# A nanobody against the bacterial ATP synthase epsilon chain

Our target is the epsilon chain of bacterial ATP synthase: MKLNVYTPLATVLDGWDVTYLRAEDESGAFGILPGHADFLTALTVSVVTWRDLEGAEHHVAVRGGIFEVRGGEITIATKEAVQSDDLIRLEAEVLSAFRRAQEEDKAARTDAQRLYLAAIRQICCFLRDERGKGARLYE

We start from this nanobody: QVQLVETGGGLVQPGGSLRLSCTASGFTDKPFIVTWYRQAPGKQRELVAVIFPRKKIKNYTDSVRGRFTISRDNTKNMVYLQMNSLKPEDTAVYYCNVIFEFSWGQGTQVTVSS

Predicted starting complex, target first:
């Protein structure tokens, strides 16, 4: 599998090899293995962890966004991302900053925040409504 | 910063067709997730369609599904919205942007009227 991570104006990760990936949505943590069915969800403010072909673990903190698995590729679109080998720093410093920024966006109730949530809902709901080949994560 | 510019709007009769173009201006180094939005007079802006860097991954709001087709040409950094079977309720200013970017250009006016 390949992992791609985008922010609005940058590609943060481009085509990284993945043998296993863990991410988090509103329902909790979930794992992705090679051959996983097509799947789309919305991420929380969380750390995404994956293993490469050598078994080494890698981490990227994300500030919400869209998570999609299709055709053996994993795509994340997020407002902000920070990749680091220092998981302690990601969890202690980066996630704290991301949670503050997310709460500020919610409190501001801007048109941008409304459109952000609408984009997440619309993309996630469209795939579920189309009912592809049993697109549920663990089926 | 990347600025996306919309073109191709106009006046058409119901049932007619238009093709909107979204062209990147300024620096672009990688493909983006691109969204089309529209804003009808007196209404809030709403999402119409989205296309991922891989052209086969795309989605639409229910009211346009089957009538609108979003596509992209990554070699030209262009995204298109083909609008067929246009209805009066499609009348709006149409905007394109990268996903989660909410600084807006002028947009392109689409008017569907007899």
């Amino acid at each position: 599998m390949k992992l791609n991570v985008y922010t609005p104006l940058a590609t943060v990760l481009d085509g990284w090899d993945v043998t296993y990936l863990r991410a988090e949505d509103e329902s909790g943590a979930f794992g992705i293995l090679p051959g996983h069915a097509d799947f789309l969800t919305a991420l929380t403010v969380s750390v995404v962890t994956w293993r490469d072909l050598e078994g080494a673990e890698h981490h990227v903190a994300v500030r919400g966004g869209i998570f999609e698995v299709r055709g053996g590729e994993i795509t994340i679109a997020t407002k902000e991302a920070v990749q680091s080998d220092d998981l302690i720093r990601l969890e202690a410093e980066v996630l704290s900053a991301f949670r503050r920024a997310q709460e500020e966006d919610k409190a501001a109730r801007t048109d941008a925040q409304r459109l952000y949530l609408a984009a997440i809902r619309q993309i996630c709901c469209f795939l579920r409504d189309e009912r592809g080949k049993g697109a549920r994560l663990y089926e | 910063q990347v600025q996306l510019v919309e073109t191709g709007g106009g006046l058409v009769q119901p049932g007619g067709s238009l093709r909107l173009s979204c062209t990147a201006s300024g620096f672009t180094d990688k493909p983006f997730i691109v969204t089309w939005y529209r804003q009808a007079p007196g209404k809030q802006r709403e999402l119409v369609a989205v296309i991922f860097p891989r052209k086969k991954i795309k989605n639409y709001t229910d009211s346009v599904r089957g009538r609108f087709t979003i596509s992209r040409d990554n070699t030209k950094n262009m995204v298109y919205l083909q609008m067929n079977s246009l209805k009066p309720e499609d009348t709006a200013v149409y905007y394109c942007n990268v996903i989660f970017e909410f600084s807006w250009g002028q947009g392109t006016q689409v008017t569907v009227s007899s």

The site has two parts. The target's strands present Y6, I66 and A77, bordered by charged D14, E68, R70 and E73, while a helical stretch presents the largely hydrophobic L115, Y116, I120 and I123. Numbering is sequential along each chain, with no antibody scheme.

Every structure and effect here is computed, and none is measured. Each candidate is made from the best design so far and compared with it.

## CDR3 and the neighbouring loops

We begin with F102D in CDR3, which is predicted to be tolerated, with no real change. The ring rests on target A112, L115 and Y116, whereas aspartate only grazes A112. New contacts, including binder F52 against target L40 and I66, may offset the loss. We keep F102.

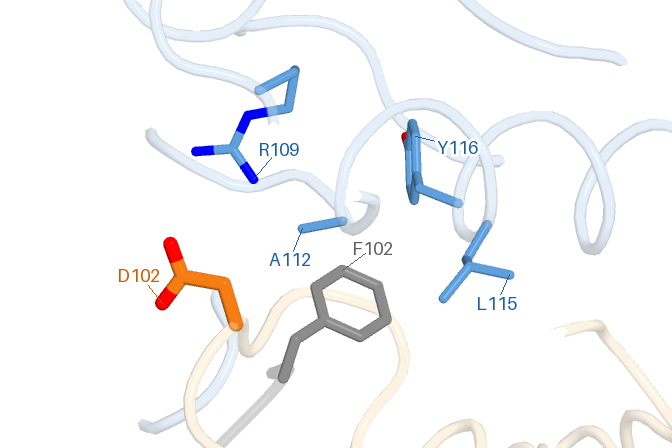
F102D is shown near target A112, L115 and Y116, with the old side chain gray, the new one orange and target residues blue. These views use one predicted model apiece and draw its polar contacts as dashes; the text follows the consensus of the predictions, so the two can differ.

The combination F32K/I33F/I57R is expected to help, and we carry it forward. The pose shifts, and binder position 32 leaves target L9 to lie against Y6 and hydrogen-bond to T11. Where I33 merely brushed target A77, the larger F33 covers Y6, T75 and A77. Binder position 57 trades packing on target R70 for salt bridges to E68 and E130, though it sits near R70's like charge. No single substitution can take the credit.

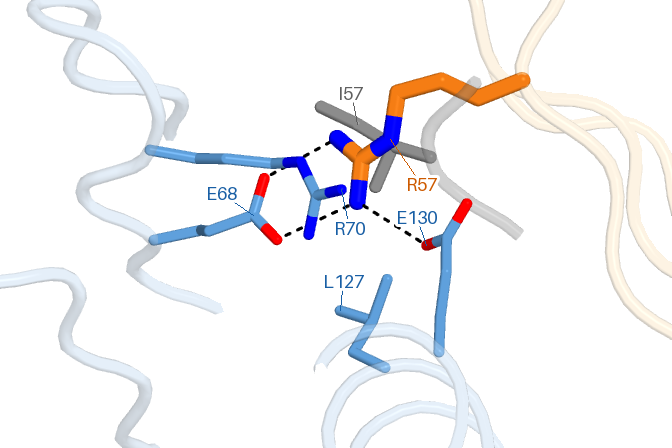
I57R is shown with target E68, R70 and E130.

F100L, in CDR3, gives a far poorer predicted binder. The phenylalanine spans both parts of the target site, touching G65, I66, A77, T78 and K79 as well as helical Y116 and I120. With leucine, the nanobody cannot be placed reliably, perhaps because a smaller, branched side chain cannot fill that space.

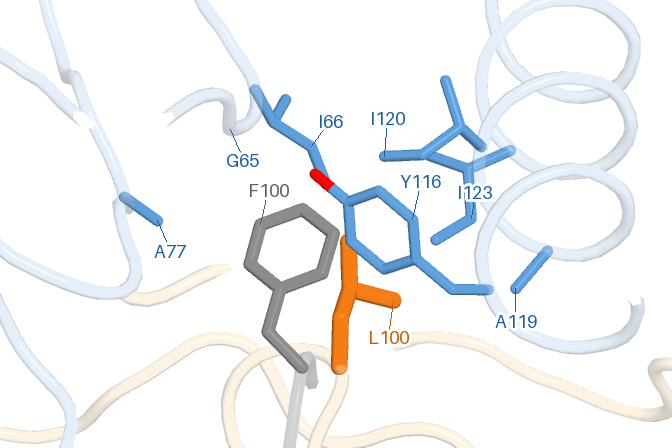
F100L appears among target I66, A77, Y116 and I120.

On this background, F102D is predicted to be severely damaging. The ring had covered target L115 and Y116, and without it no dependable pose emerges. Notice that tolerance in one design need not transfer to the next.

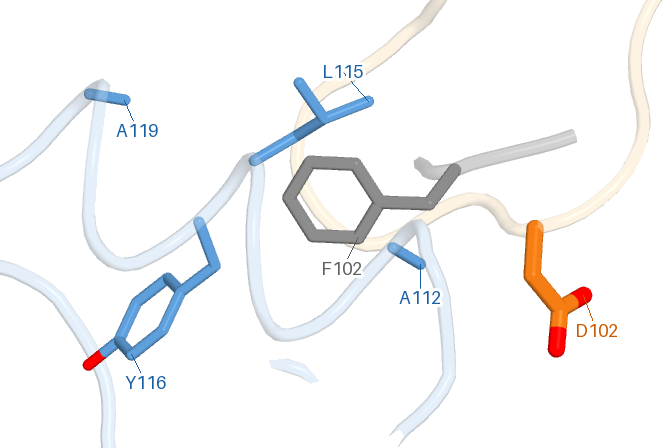
F102D appears beside target A112, L115 and Y116.

F100W is expected to hurt badly. Tryptophan is also aromatic, yet the binding arrangement becomes uncertain. Together with leucine, this suggests that the space between target A77 and Y116 selects for shape as well as hydrophobicity.

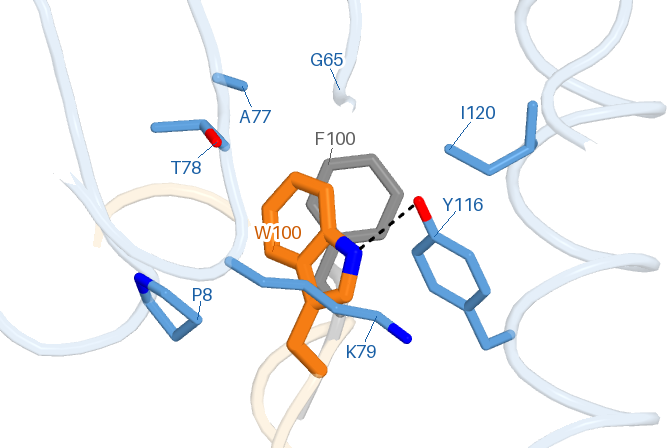
F100W is shown with target A77, T78, Y116 and I120.

P31K, in CDR1, makes a better predicted binder, and we keep it. Proline had no stable partner, while lysine hydrogen-bonds to target N4 and forms a salt bridge with D14. The pose shifts, giving up contacts with target L9 and T11. Binder F33 gains a backbone hydrogen bond to target Y6 and packing against I66, and binder F52 reaches target L40. Both the charge pair and a freer backbone may contribute.

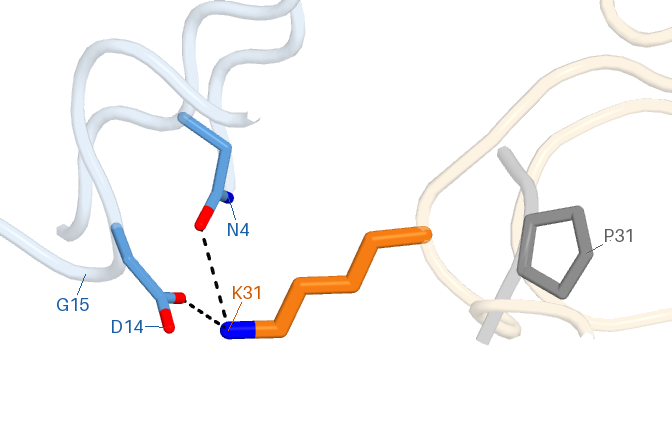
P31K is shown near target N4 and D14, with the old binder laid onto the new pose.

With K31 in place, F102D is again a much poorer predicted binder. The ring's contacts with target A112, L115 and Y116 give way to an unresolved pose, plausibly because a short, charged side chain cannot cover that patch.

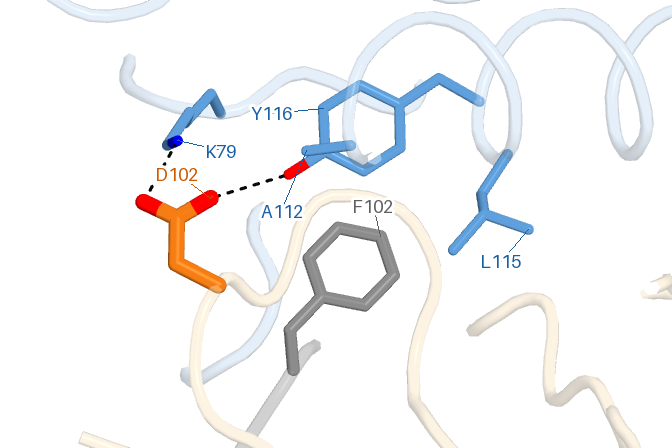
F102D appears with target K79, A112, L115 and Y116.

## Around the target's strands

R54K, in CDR2, is expected to hurt. Both side chains form a salt bridge with target E73, so charge alone does not explain it. The cost may lie elsewhere, since binder F33, F52 and R57 lose their contacts with target I66, L40 and D38, respectively.

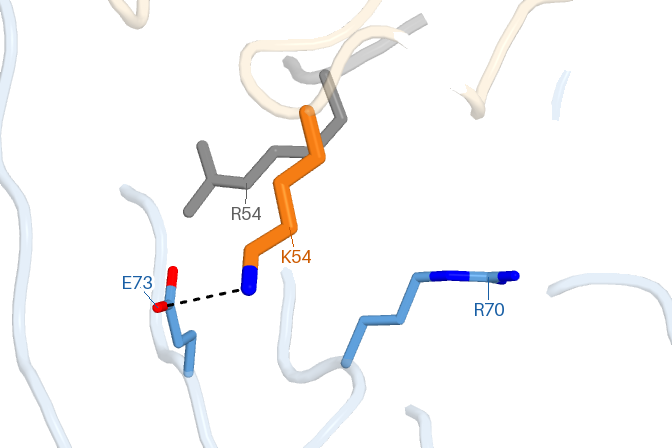
R54K is shown beside target R70 and E73.

E101S, in CDR3, is predicted to be advantageous and joins the best design so far. Glutamate and serine both lie against target P8, and binder F100 loses its contact with target K79. The contacts do not explain the gain.

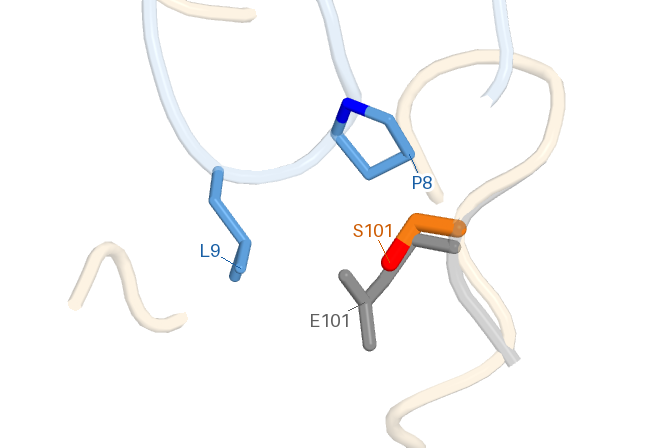
E101S is shown beside target P8 and L9.

K31L is predicted to be very damaging. Leucine cannot replace the salt bridge to target D14 and finds no lasting partner, while binder F33 loses its backbone hydrogen bond to target Y6. The lysine may therefore help position CDR1 as a whole.

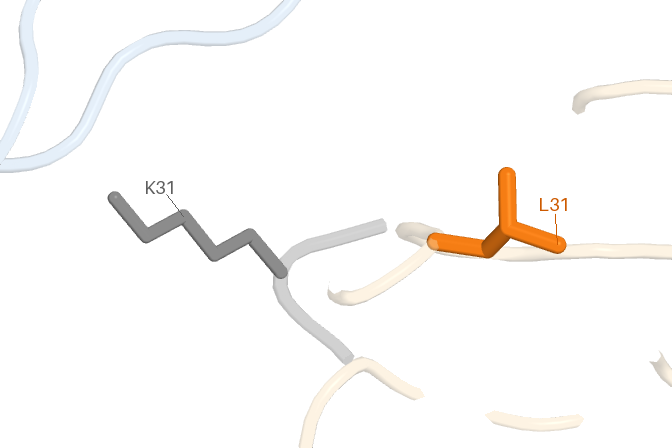
K31L is shown with the old binder laid onto the new pose and no target residue close enough to draw.

## Between strands and helix

I99M, in CDR3, yields a far poorer predicted binder. Isoleucine touches target Y6 and A119, and methionine leaves no trustworthy pose. Both are hydrophobic, so isoleucine's stiffer, branched shape may be what matters.

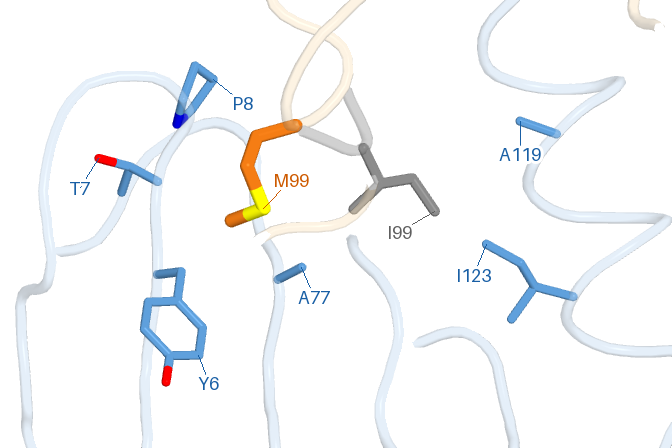
I99M appears among target Y6, P8, A119 and I123.

We expect F100N to hurt greatly. Of the ring's target partners, asparagine keeps only Y116. The pose shifts, and CDR1 loses contacts with target Y6 and I66. A small polar side chain apparently cannot link strands and helix as phenylalanine does.

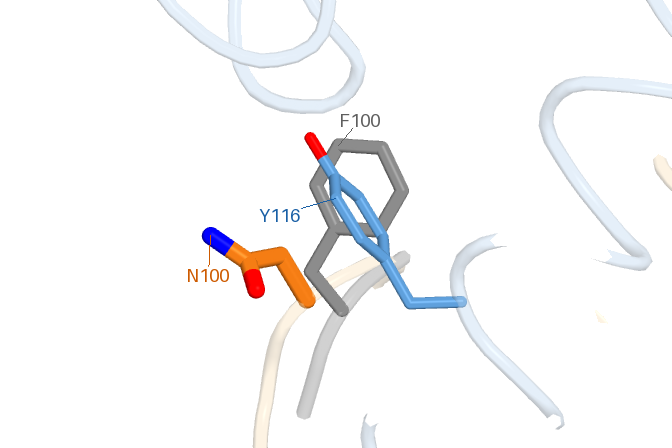
F100N is shown near target Y116, with the old binder laid onto the new pose.

## CDR2 beside target R70

R57S is expected to help, and we carry it forward. Arginine pairs with target E68 and lies against R70 and F126, whereas serine just brushes R70. Removing the repulsion between two arginines may be worth more than the lost salt bridge.

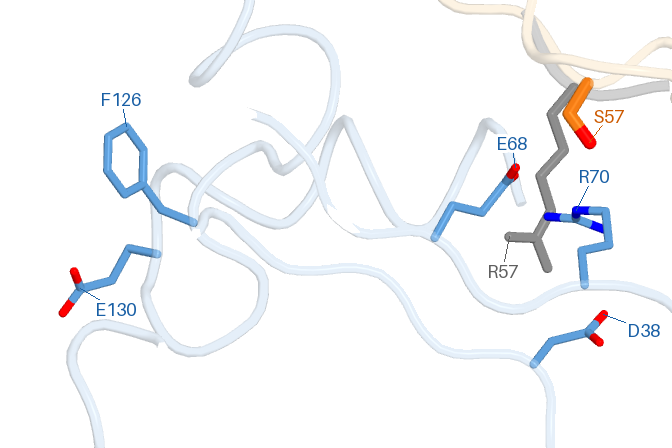
R57S is shown with target E68, R70 and F126.

K55T is predicted to be about neutral. Threonine rests against target R70, which lysine hardly reached, and binder F33 picks up target E68. The extra contacts bring no clear benefit, so K55 stays.

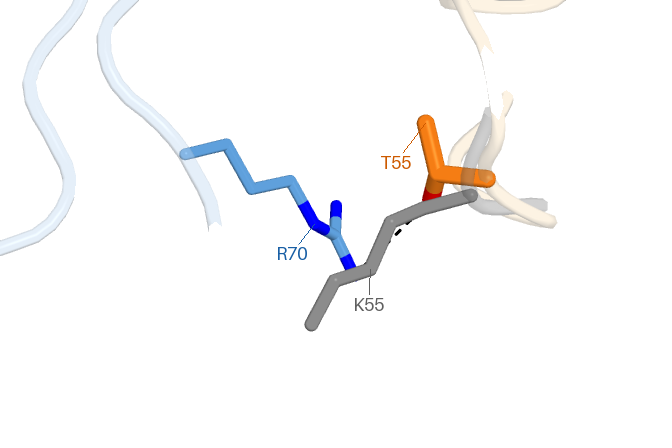
K55T is shown beside target R70.

## The helix face and CDR1

F102D, now alongside binder S57 and S101, is predicted to be highly damaging. Aspartate does form a salt bridge with target K79, but packing against A112, L115 and Y116 disappears, and binder N59 and Y60 lose contacts with target Q122. The charge pair seems a poor exchange for that surface.

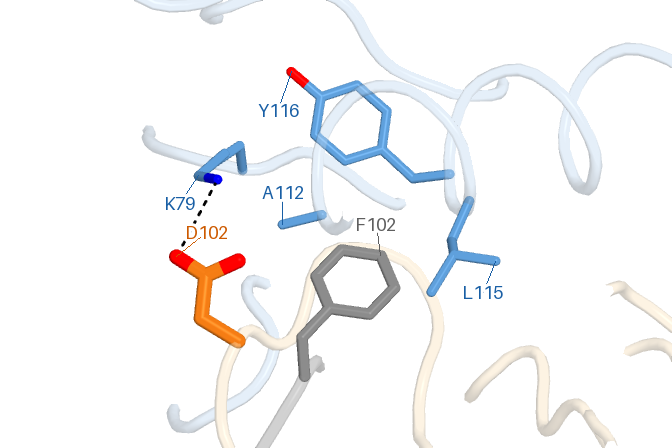
F102D is shown among target K79, A112, L115 and Y116.

K31Y gives a poorer predicted binder. Tyrosine gives up the salt bridge to target D14 and only skims Y6, E73 and T75. As with proline and leucine, the missing positive charge is a likely reason.

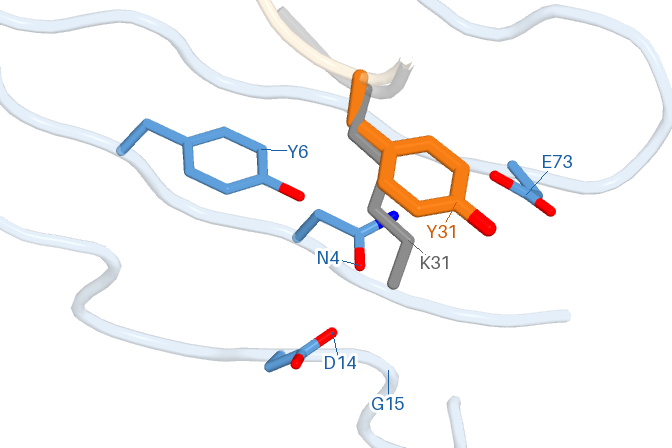
K31Y appears with target N4, Y6, D14 and E73.

F33L is expected to hurt. Phenylalanine contacts target I66, A77 and I123, with a backbone hydrogen bond to Y6, while leucine scarcely reaches I66 and A77. Binder K31 and K32 gain contacts, but these apparently cannot make up for the broad ring.

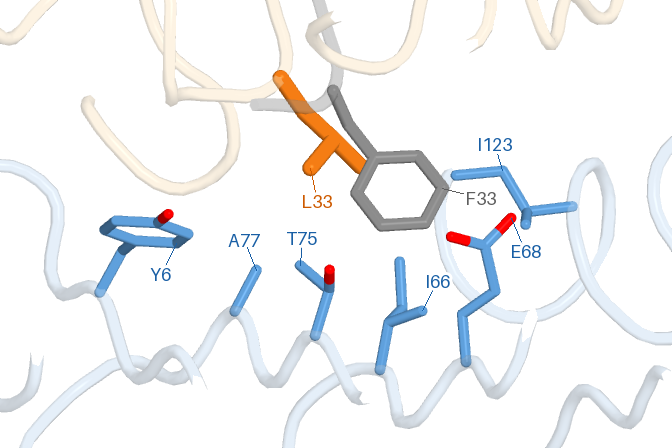
F33L appears among target Y6, I66, A77 and I123.

## The whole interface

The best design overall carries P31K/F32K/I33F/I57S/E101S and is a far better predicted binder than the start, with a confidently modelled interface: QVQLVETGGGLVQPGGSLRLSCTASGFTDKKKFVTWYRQAPGKQRELVAVIFPRKKSKNYTDSVRGRFTISRDNTKNMVYLQMNSLKPEDTAVYYCNVIFSFSWGQGTQVTVSS

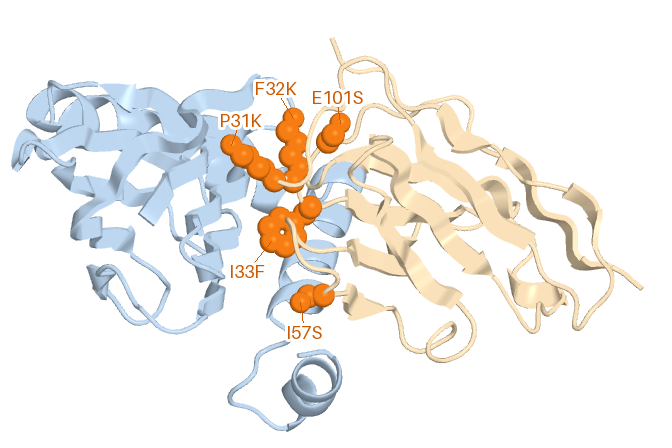
The final complex is shown with the target pale blue, the binder pale orange and side chains that differ from the start as orange spheres.

So what does this target want? The predictions favor a closely fitted hydrophobic centre, with binder F33, I99 and F100 each touching both strands and helix, and F102 covering target A112, L115 and Y116. Binder framework residues Y37, R45 and W104 also meet target L115, though no candidate tests them.

Around that centre, they favor lysine at binder position 31 facing target D14, arginine at 54 facing target E73, and small, neutral serines at binder positions 57 and 101.

They argue against reshaping the binder's central side chains, even with similar hydrophobic ones, against losing the charge at 31, and against arginine at 57 beside target R70. Aspartate at binder position 102 is also best avoided, since it is predicted to be tolerated only in the starting design.